The target is the flagellar protein FliJ from Gammaproteobacteria.

Target sequence: MSRLARLQAVLGRMREVERQAGERLAAGEAQRAAHAQSLADLHRYAGEYRLRGQVGAIAAGSLREHQQFVARLEQLAISQEQALLAAERTCAQLRAEWVSQRQRSEGLQRLIERQRAQGRQRQERQEQRALDDWVNGRPPVAALGEV

Starting minibinder: MTIEELEKEFRDIIKNSKSKEEFVDKAFKLISKLIRFIDNPDNSDEDKQKALKMVKILLKMHLAAMKEIDNQ

Backbone model:
Amino acid sequence: MSRLARLQAVLGRMREVERQAGERLAAGEAQRAAHAQSLADLHRYAGEYRLRGQVGAIAAGSLREHQQFVARLEQLAISQEQALLAAERTCAQLRAEWVSQRQRSEGLQRLIERQRAQGRQRQERQEQRALDDWVNGRPPVAALGEV
Amino acid sequence: MTIEELEKEFRDIIKNSKSKEEFVDKAFKLISKLIRFIDNPDNSDEDKQKALKMVKILLKMHLAAMKEIDNQ
Repeated sequence: MSRLARLQAVLGRMREVERQAGERLAAGEAQRAAHAQSLADLHRYAGEYRLRGQVGAIAAGSLREHQQFVARLEQLAISQEQALLAAERTCAQLRAEWVSQRQRSEGLQRLIERQRAQGRQRQERQEQRALDDWVNGRPPVAALGEV
Repeated sequence: MTIEELEKEFRDIIKNSKSKEEFVDKAFKLISKLIRFIDNPDNSDEDKQKALKMVKILLKMHLAAMKEIDNQ
């Protein structure tokens, strides 16, 4: 197996690892978004219930129960904020892992591109030497073996 | 209380409440149970997410029912 073929096989493995890291990041971002939406919904509902108490929609004898209910919603929102913060930390970690793997894949791809360019330059020099030898009547070694 | 018992109560309240007043009372009590379930560290994250989904549905329906009762 040539060095270039071996490097391309390694790049293929690195791209698969990069893809898997990208999938984990996408799943983490979906989970963070779900937590963010749940928290936004809870804030909206707590606000609507609080407004009912402020505009006098609640009979005086029921106000204490209403205030306890709103307090429970606010306690739940605090708990869900902690869940969102944890999901955000997980996303930051997954993003850093994906960026790191992408940088490794890109670095190897640039190395492979340099190896290909050097190979083309060597091939072009060999072809020019073979052409020069033909013009000057000095056949290349490989041409001596041809029928 | 288990998540399965809470889910059964959720379906029963939605299916079998005979008036908006009955629904409001039962929904308020179930939301309180679900919040305690979510706050209990012994419950799995999977079950807490199920409970949270039920809380959000009940909050929307409870608010709508309360507004309709106010218009009587």

The structures described here are computed, and every effect on binding is a model's judgement of the interface, with nothing measured in the lab.

The first variant is Lys15Glu, a charge reversal in the binder's first helix, where the lysine has no lasting contact with the target. It ranks about the same as the starting design, which remains the running best. The glutamate finds no partner on FliJ either, so the charge here probably matters little to the interface.

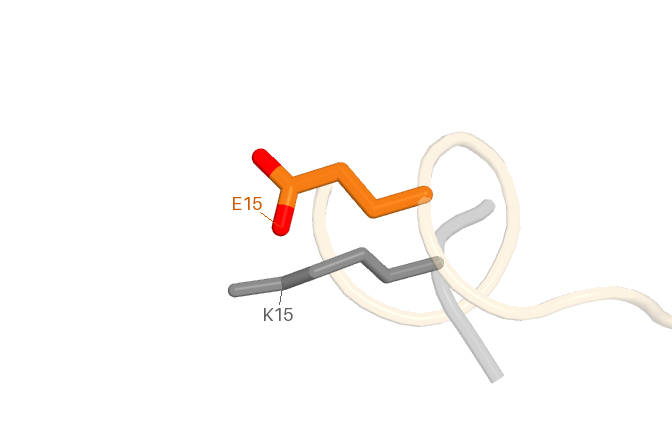
Lys15Glu, with no target residue near enough to draw; close-ups show the old side chain in gray, the new one in orange and target residues in blue. Throughout, dashed lines are the polar contacts of just the one model drawn; the text goes by what most predictions agree on, which may be fewer bonds.

The next variant combines Phe28Leu, Leu52Phe and Leu59Phe. Binder Phe28, in the second helix, rests against target Phe69. In the third helix, Leu52 lies against target Gln80, and Leu59 sits among target Tyr45, Tyr49, Phe69 and Leu73. Predicted affinity falls sharply, and the variant is dropped. The model cannot place the binder with confidence, so there are no new contacts to read. Removing one ring and adding two elsewhere may spoil the fit even though all three positions stay hydrophobic, but no single replacement can be blamed.

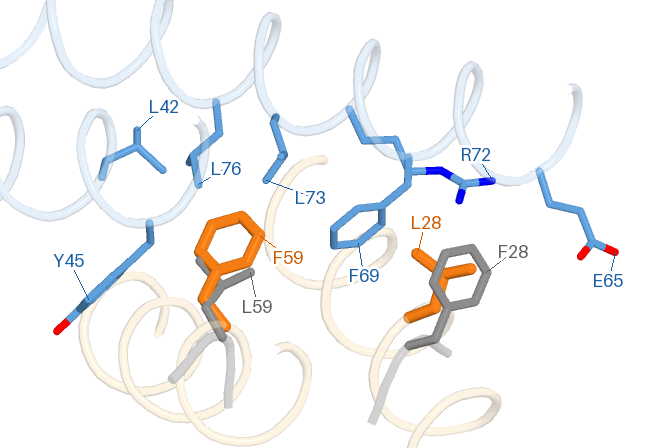
Leu59Phe and Phe28Leu, with target Leu42, Tyr45, Glu65, Phe69, Arg72, Leu73 and Leu76.

Ile35Asp puts an acid in the second helix, where the isoleucine lies against target Arg72 and Leu76. The variant ranks worse and is not kept. The aspartate stays against Arg72 and forms a salt bridge with it, but no longer reaches Leu76. The charge pair apparently does not make up for the lost hydrophobic packing.

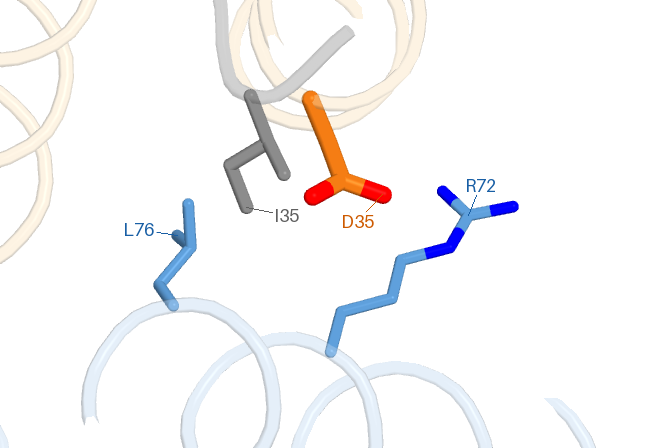
Ile35Asp, with target Arg72 and Leu76.

Gln49Asn, Leu52Ser and His62Trp all fall in the third helix. Binder Gln49 only grazes target His35, Leu52 touches target Gln80, and His62 lies against target Tyr49 and hydrogen bonds to it. This combination ranks far worse and is discarded. No reliable binding arrangement emerges. Serine offers little nonpolar surface and tryptophan needs much more room than histidine, but either explanation is a guess.

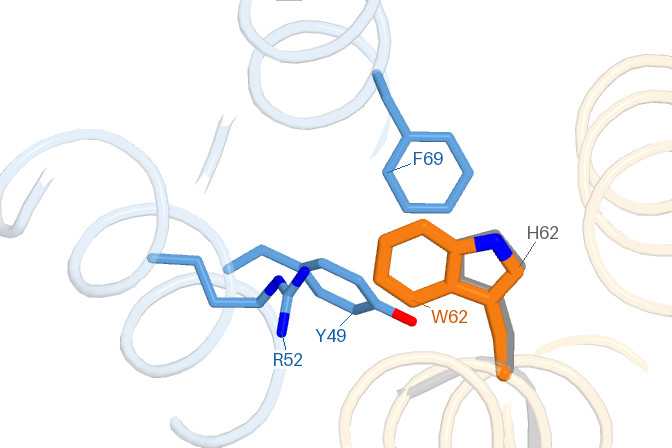
His62Trp, with the variant laid onto the earlier design's pose, beside target Tyr49, Arg52 and Phe69.

Leu59Arg brings a charge to the binder position that touches target Tyr45, Tyr49, Phe69 and Leu73. Predicted affinity falls, so the leucine stays. The arginine lies along target Asp41, Leu42 and Tyr45, making a salt bridge with Asp41 and leaving the rest of the hydrophobic cluster. Nearby, binder His62 moves its hydrogen bond from target Tyr49 to Tyr45, binder Leu63 loses Tyr49, and binder Lys56 loses its hydrogen bond to target Ser38. As at position 35, a salt bridge seems a poor trade for a well-seated aliphatic side chain.

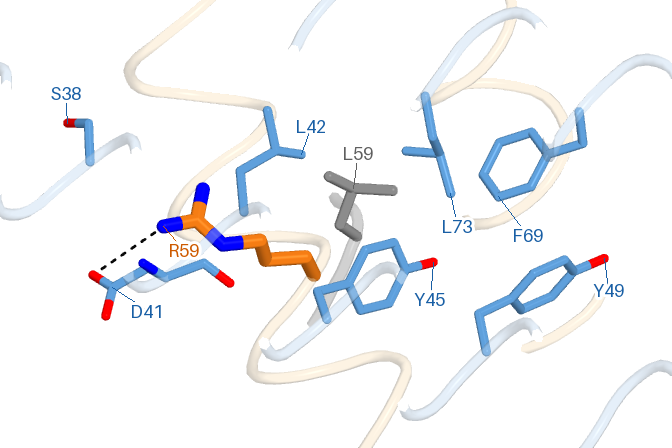
Leu59Arg, with target Ser38, Asp41, Leu42, Tyr45, Tyr49, Phe69 and Leu73.

Arg11Lys and Lys15Glu change first-helix residues that make no steady contact with the target, and they come with Met66Gln in the third helix, where the methionine leans on target Arg52. The ranking is essentially unchanged, and none of the three is carried forward. Lys11 and Glu15 stay clear of FliJ, while Gln66 keeps the contact with Arg52. Glutamine is close to methionine in length, which may be enough beside a flexible, charged partner.

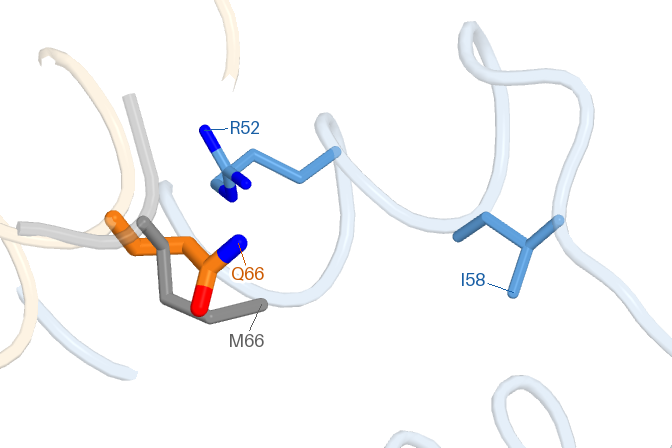
Met66Gln, with target Arg52 and Ile58.

Ile35Trp is paired with Lys60Val. Binder Ile35 touches target Arg72 and Leu76, while Lys60, in the third helix, just brushes target Tyr45. The pair ranks worse and is set aside. Trp35 lies against target Phe69 and Arg72 but gives up Leu76, Val60 has no steady contact, and binder Asp39 gains a salt bridge with Arg72. The two replacements cannot be separated, though losing Leu76 is a feature shared with Ile35Asp and a plausible cause.

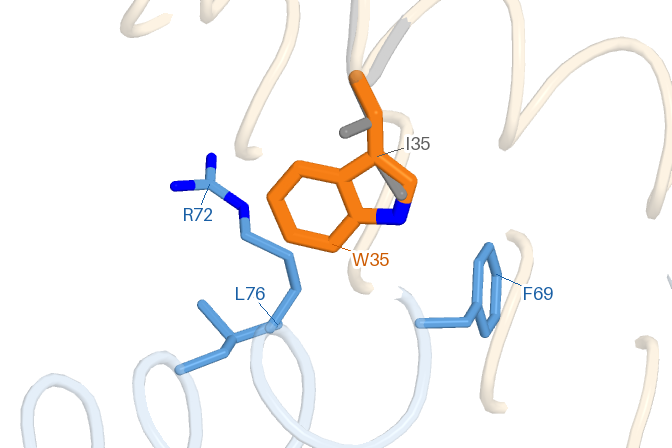
Ile35Trp, with the old binder laid onto the new pose, beside target Phe69, Arg72 and Leu76.

Lys67Met and Asp70Gly alter the end of the third helix. Binder Lys67 is in marginal contact with target Glu48 and Arg52, and Asp70 forms a salt bridge with Arg52. Predicted affinity holds level, and the running best is unchanged. Gly70 loses the salt bridge, while Met67 settles against Arg52 and binder Lys56 picks up target Asp41. Either the bridge is worth little, as is common for exposed charge pairs, or the new contacts offset its loss.

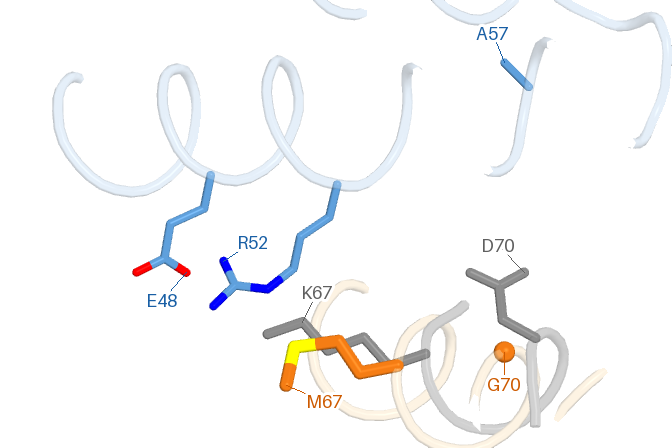
Lys67Met and Asp70Gly, with target Glu48, Arg52 and Ala57.

Leu52Lys replaces the binder leucine beside target Gln80. The variant ranks about level with the running best and is not adopted. The lysine keeps that contact and adds a hydrogen bond to Gln80. Elsewhere, binder Phe28 gains target Ala60, Ile35 loses target Leu76, and Lys56 parts from target Ser38. The long nonpolar stem of lysine can probably stand in for leucine. Because Ile35 leaves Leu76 here at no net cost, that contact alone may not explain the earlier results at position 35.

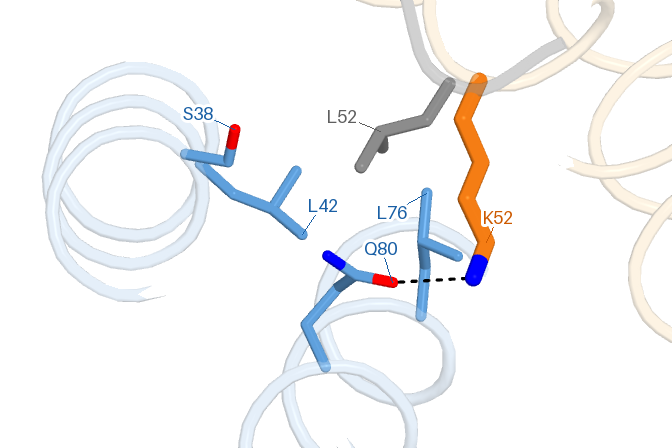
Leu52Lys, with target Ser38, Leu42, Leu76 and Gln80.

Lys60Met removes the charge from a binder residue that only skims target Tyr45. There is no appreciable change in rank, and the lysine is retained. Methionine makes fuller contact with the tyrosine, but extra packing from this position seems to add little.

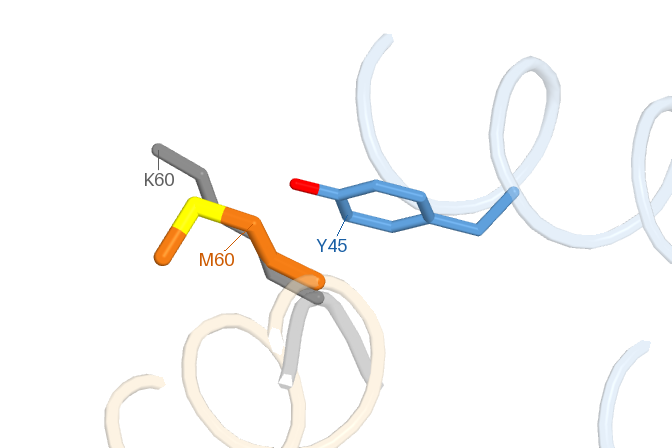
Lys60Met, with target Tyr45.

Ile38Leu and Leu52Ala come together. Binder Ile38, in the second helix, rests on target Leu76, and Leu52 on target Gln80. Predicted affinity falls, and both are left behind. Leu38 only just reaches Leu76, Ala52 makes no steady contact, and binder Lys56 no longer lies against target Ser38. Both replacements thin the packing in the same region, which is the likely cost, although their shares are unknown.

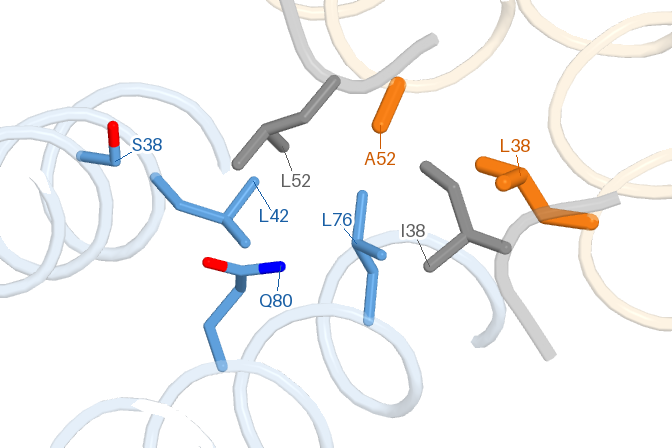
Ile38Leu and Leu52Ala, with target Ser38, Leu42, Leu76 and Gln80.

Arg36Asp and Lys56Met each replace a positive residue. Binder Arg36, in the second helix, is close to the like charge of target Arg72, and Lys56 touches and hydrogen bonds to target Ser38. This variant ranks better and becomes the running best. Asp36 forms a salt bridge with Arg72, and Met56 gives up the hydrogen bond but spreads across target Ser38, Asp41, Leu42 and Tyr45. Turning repulsion into attraction could help, as could the broader nonpolar contact, and neither is tested alone. Unlike Asp35, this aspartate reaches Arg72 without displacing a hydrophobic residue.

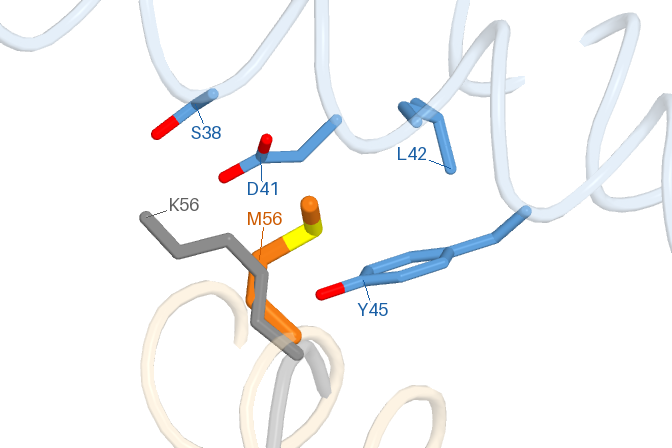
Lys56Met, with target Ser38, Asp41, Leu42 and Tyr45.

On this new background, Leu52Met changes the binder residue next to target Gln80. Predicted affinity stays about where it was, so leucine is kept. The methionine touches target Leu76 as well as Gln80. Together with the lysine result, this suggests that the position accepts long, flexible side chains without gaining from them.

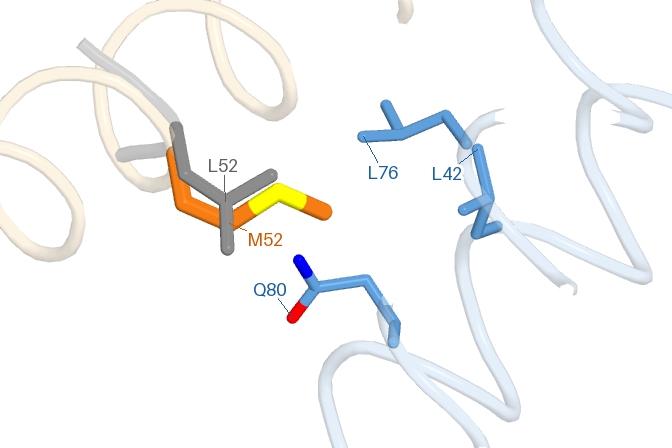
Leu52Met, with target Leu42, Leu76 and Gln80.

His62Ile replaces the binder histidine that lies against target Tyr49 and hydrogen bonds to it. Predicted affinity rises, and this variant takes over as the running best. The isoleucine itself has no steady contact with the target. Instead, binder Phe28 now reaches Tyr49, and binder Gln49 meets target His35 and hydrogen bonds to it. Meanwhile, binder Met56 loses target Tyr45, and Leu59 loses target Tyr49 and Phe69. These exchanges do not clearly explain the gain. Removing the histidine may let the two helices settle differently on FliJ, and its hydrogen bond is evidently dispensable.

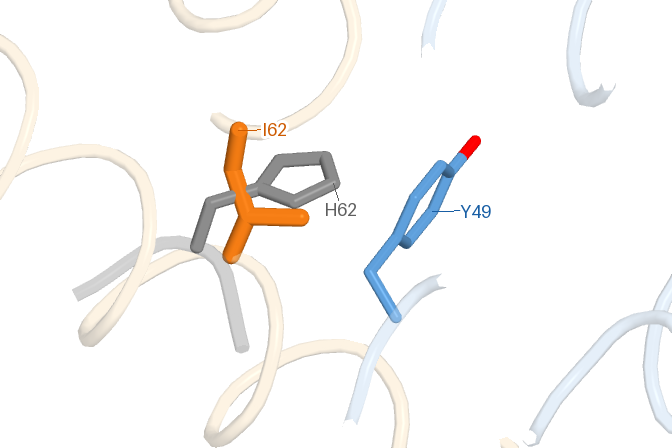
His62Ile, with target Tyr49.

Leu52Trp, Lys60Tyr and Leu63Trp place aromatic rings along the third helix. In the running best, binder Leu52 touches target Ser38, Leu76 and Gln80, Lys60 rests on target Tyr45, and Leu63 lies against target Tyr45, Glu48 and Tyr49. The variant ranks far worse and is abandoned. Trp52 extends its reach to target His35, Leu39 and Leu42, while Tyr60 hardly meets Tyr45. Trp63 touches Tyr45, hydrogen bonds to Glu48 and makes a backbone hydrogen bond with Tyr49. Binder Met56 regains Tyr45, but Gln49 loses target His35 and Lys67 loses a salt bridge with Glu48. The rings may be too bulky for the helix to sit well, despite all that they touch.

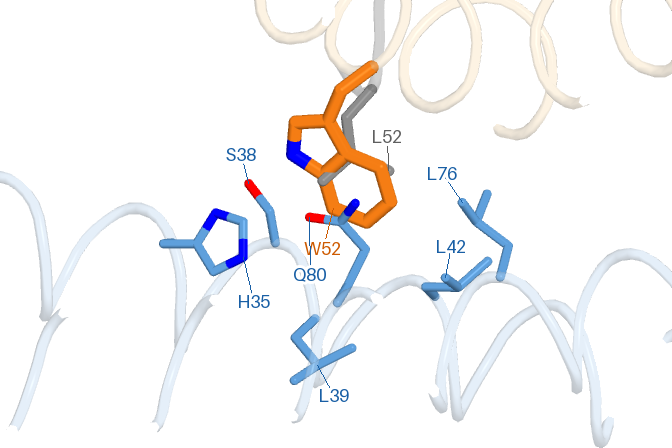
Leu52Trp, with target His35, Ser38, Leu39, Leu42, Leu76 and Gln80.

Asp39Leu, Met56Leu and Met66Phe span both contacting helices. Binder Asp39 is at the edge of contact with target Arg72, Met56 lies on target Asp41 and Leu42, and Met66 on target Tyr49 and Arg52. The set ranks better, and all three enter the running best. Leu39 rests against target Gln75, and Leu56 covers target Ser38 and Tyr45 in addition to Asp41 and Leu42. Phe66 keeps the methionine's partners, offering a flat face that suits both a tyrosine ring and an arginine's guanidinium group. Closer nonpolar packing is the likely benefit, but the credit belongs to the set.

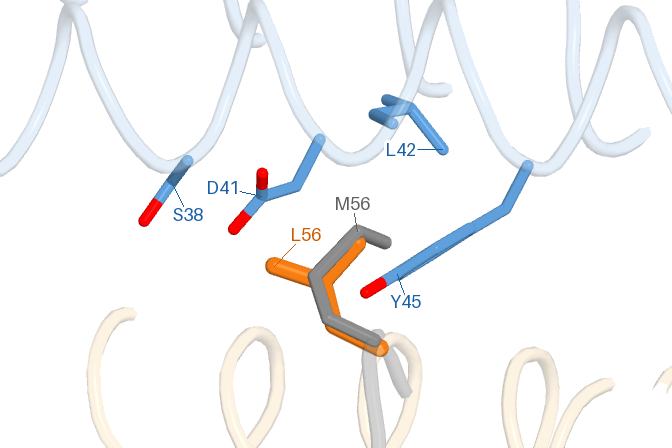
Met56Leu, with target Ser38, Asp41, Leu42 and Tyr45.

Phe66Tyr adds a hydroxyl to the binder ring that sits against target Tyr49 and Arg52. The two designs rank about equally, and phenylalanine stays. Tyrosine has the same partners and makes no new hydrogen bond, so the ring probably supplies the contact in both cases.

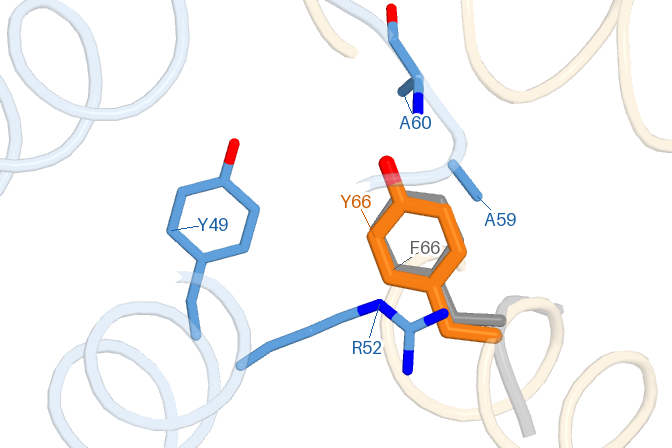
Phe66Tyr, with target Tyr49, Arg52, Ala59 and Ala60.

Ile38Met, Leu56His and Lys67Asn make up the next variant. Binder Ile38 touches target Leu76, Leu56 covers target Ser38, Asp41, Leu42 and Tyr45, and Lys67 grazes target Glu48. Predicted affinity falls steeply, and the running best stands. Met38 keeps Leu76, His56 keeps the leucine's partners and adds a hydrogen bond to Ser38, and Asn67 brushes target Arg52. Binder Leu59 regains target Phe69, but Gln49 loses target His35 and Leu52 loses Ser38. A polar ring may sit poorly against Leu42 and Tyr45, though the contacts do not account for so large a drop and the other replacements could contribute.

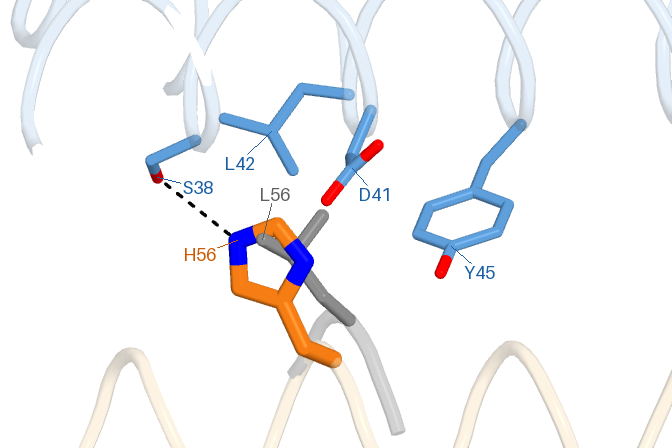
Leu56His, with target Ser38, Asp41, Leu42 and Tyr45.

The best design overall carries Arg36Asp, Asp39Leu, Lys56Leu, His62Ile and Met66Phe relative to the start. It ranks far better than the starting design, and its interface is predicted with confidence.

Final sequence: MTIEELEKEFRDIIKNSKSKEEFVDKAFKLISKLIDFILNPDNSDEDKQKALKMVLILLKMILAAFKEIDNQ

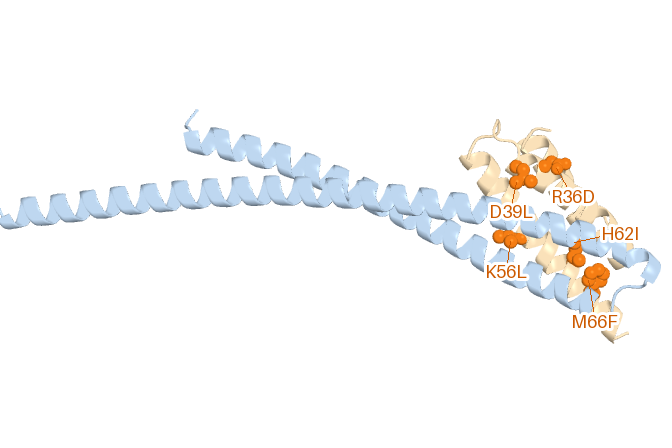
The whole final complex, with the target in pale blue, the binder in pale orange and the side chains that differ from the start as orange spheres.

Against this helical face of FliJ, the predictions favor a mostly hydrophobic surface built from the binder's second and third helices. In the second helix, Phe28 and Ile31 meet target Phe69, with Phe28 also reaching Tyr49, while Ile35 and Ile38 cover target Leu76. In the third, Leu56, Leu59 and Leu63 run along the patch formed by target Leu42, Tyr45, Tyr49 and Leu73. Medium-sized aliphatic side chains look best suited to positions 35, 56, 59 and 63. Binder position 52 accepts leucine, methionine or lysine, and position 66 takes phenylalanine or tyrosine against target Tyr49 and Arg52. Isoleucine is preferred to histidine at position 62, apparently for indirect reasons, and leucine at position 39, against target Gln75, belongs to a favorable set.

The favored polar contacts flank this surface. An acid at binder position 36 complements target Arg72, and binder Gln49 hydrogen bonds to target Gln31 and His35. Binder Asp70 pairs with target Arg52 but appears replaceable, and the first-helix replacements make no evident difference.

The predictions argue against charges at binder positions 35 and 59, even when they form salt bridges. Variants with a very small or aromatic residue at position 52, tryptophan at 35, 62 or 63, or histidine at 56 also rank worse, although each of these is seen only alongside other replacements. On this target, an added hydrogen bond or a wider reach is not enough to raise predicted affinity, and the fit of the nonpolar side chains seems to matter more.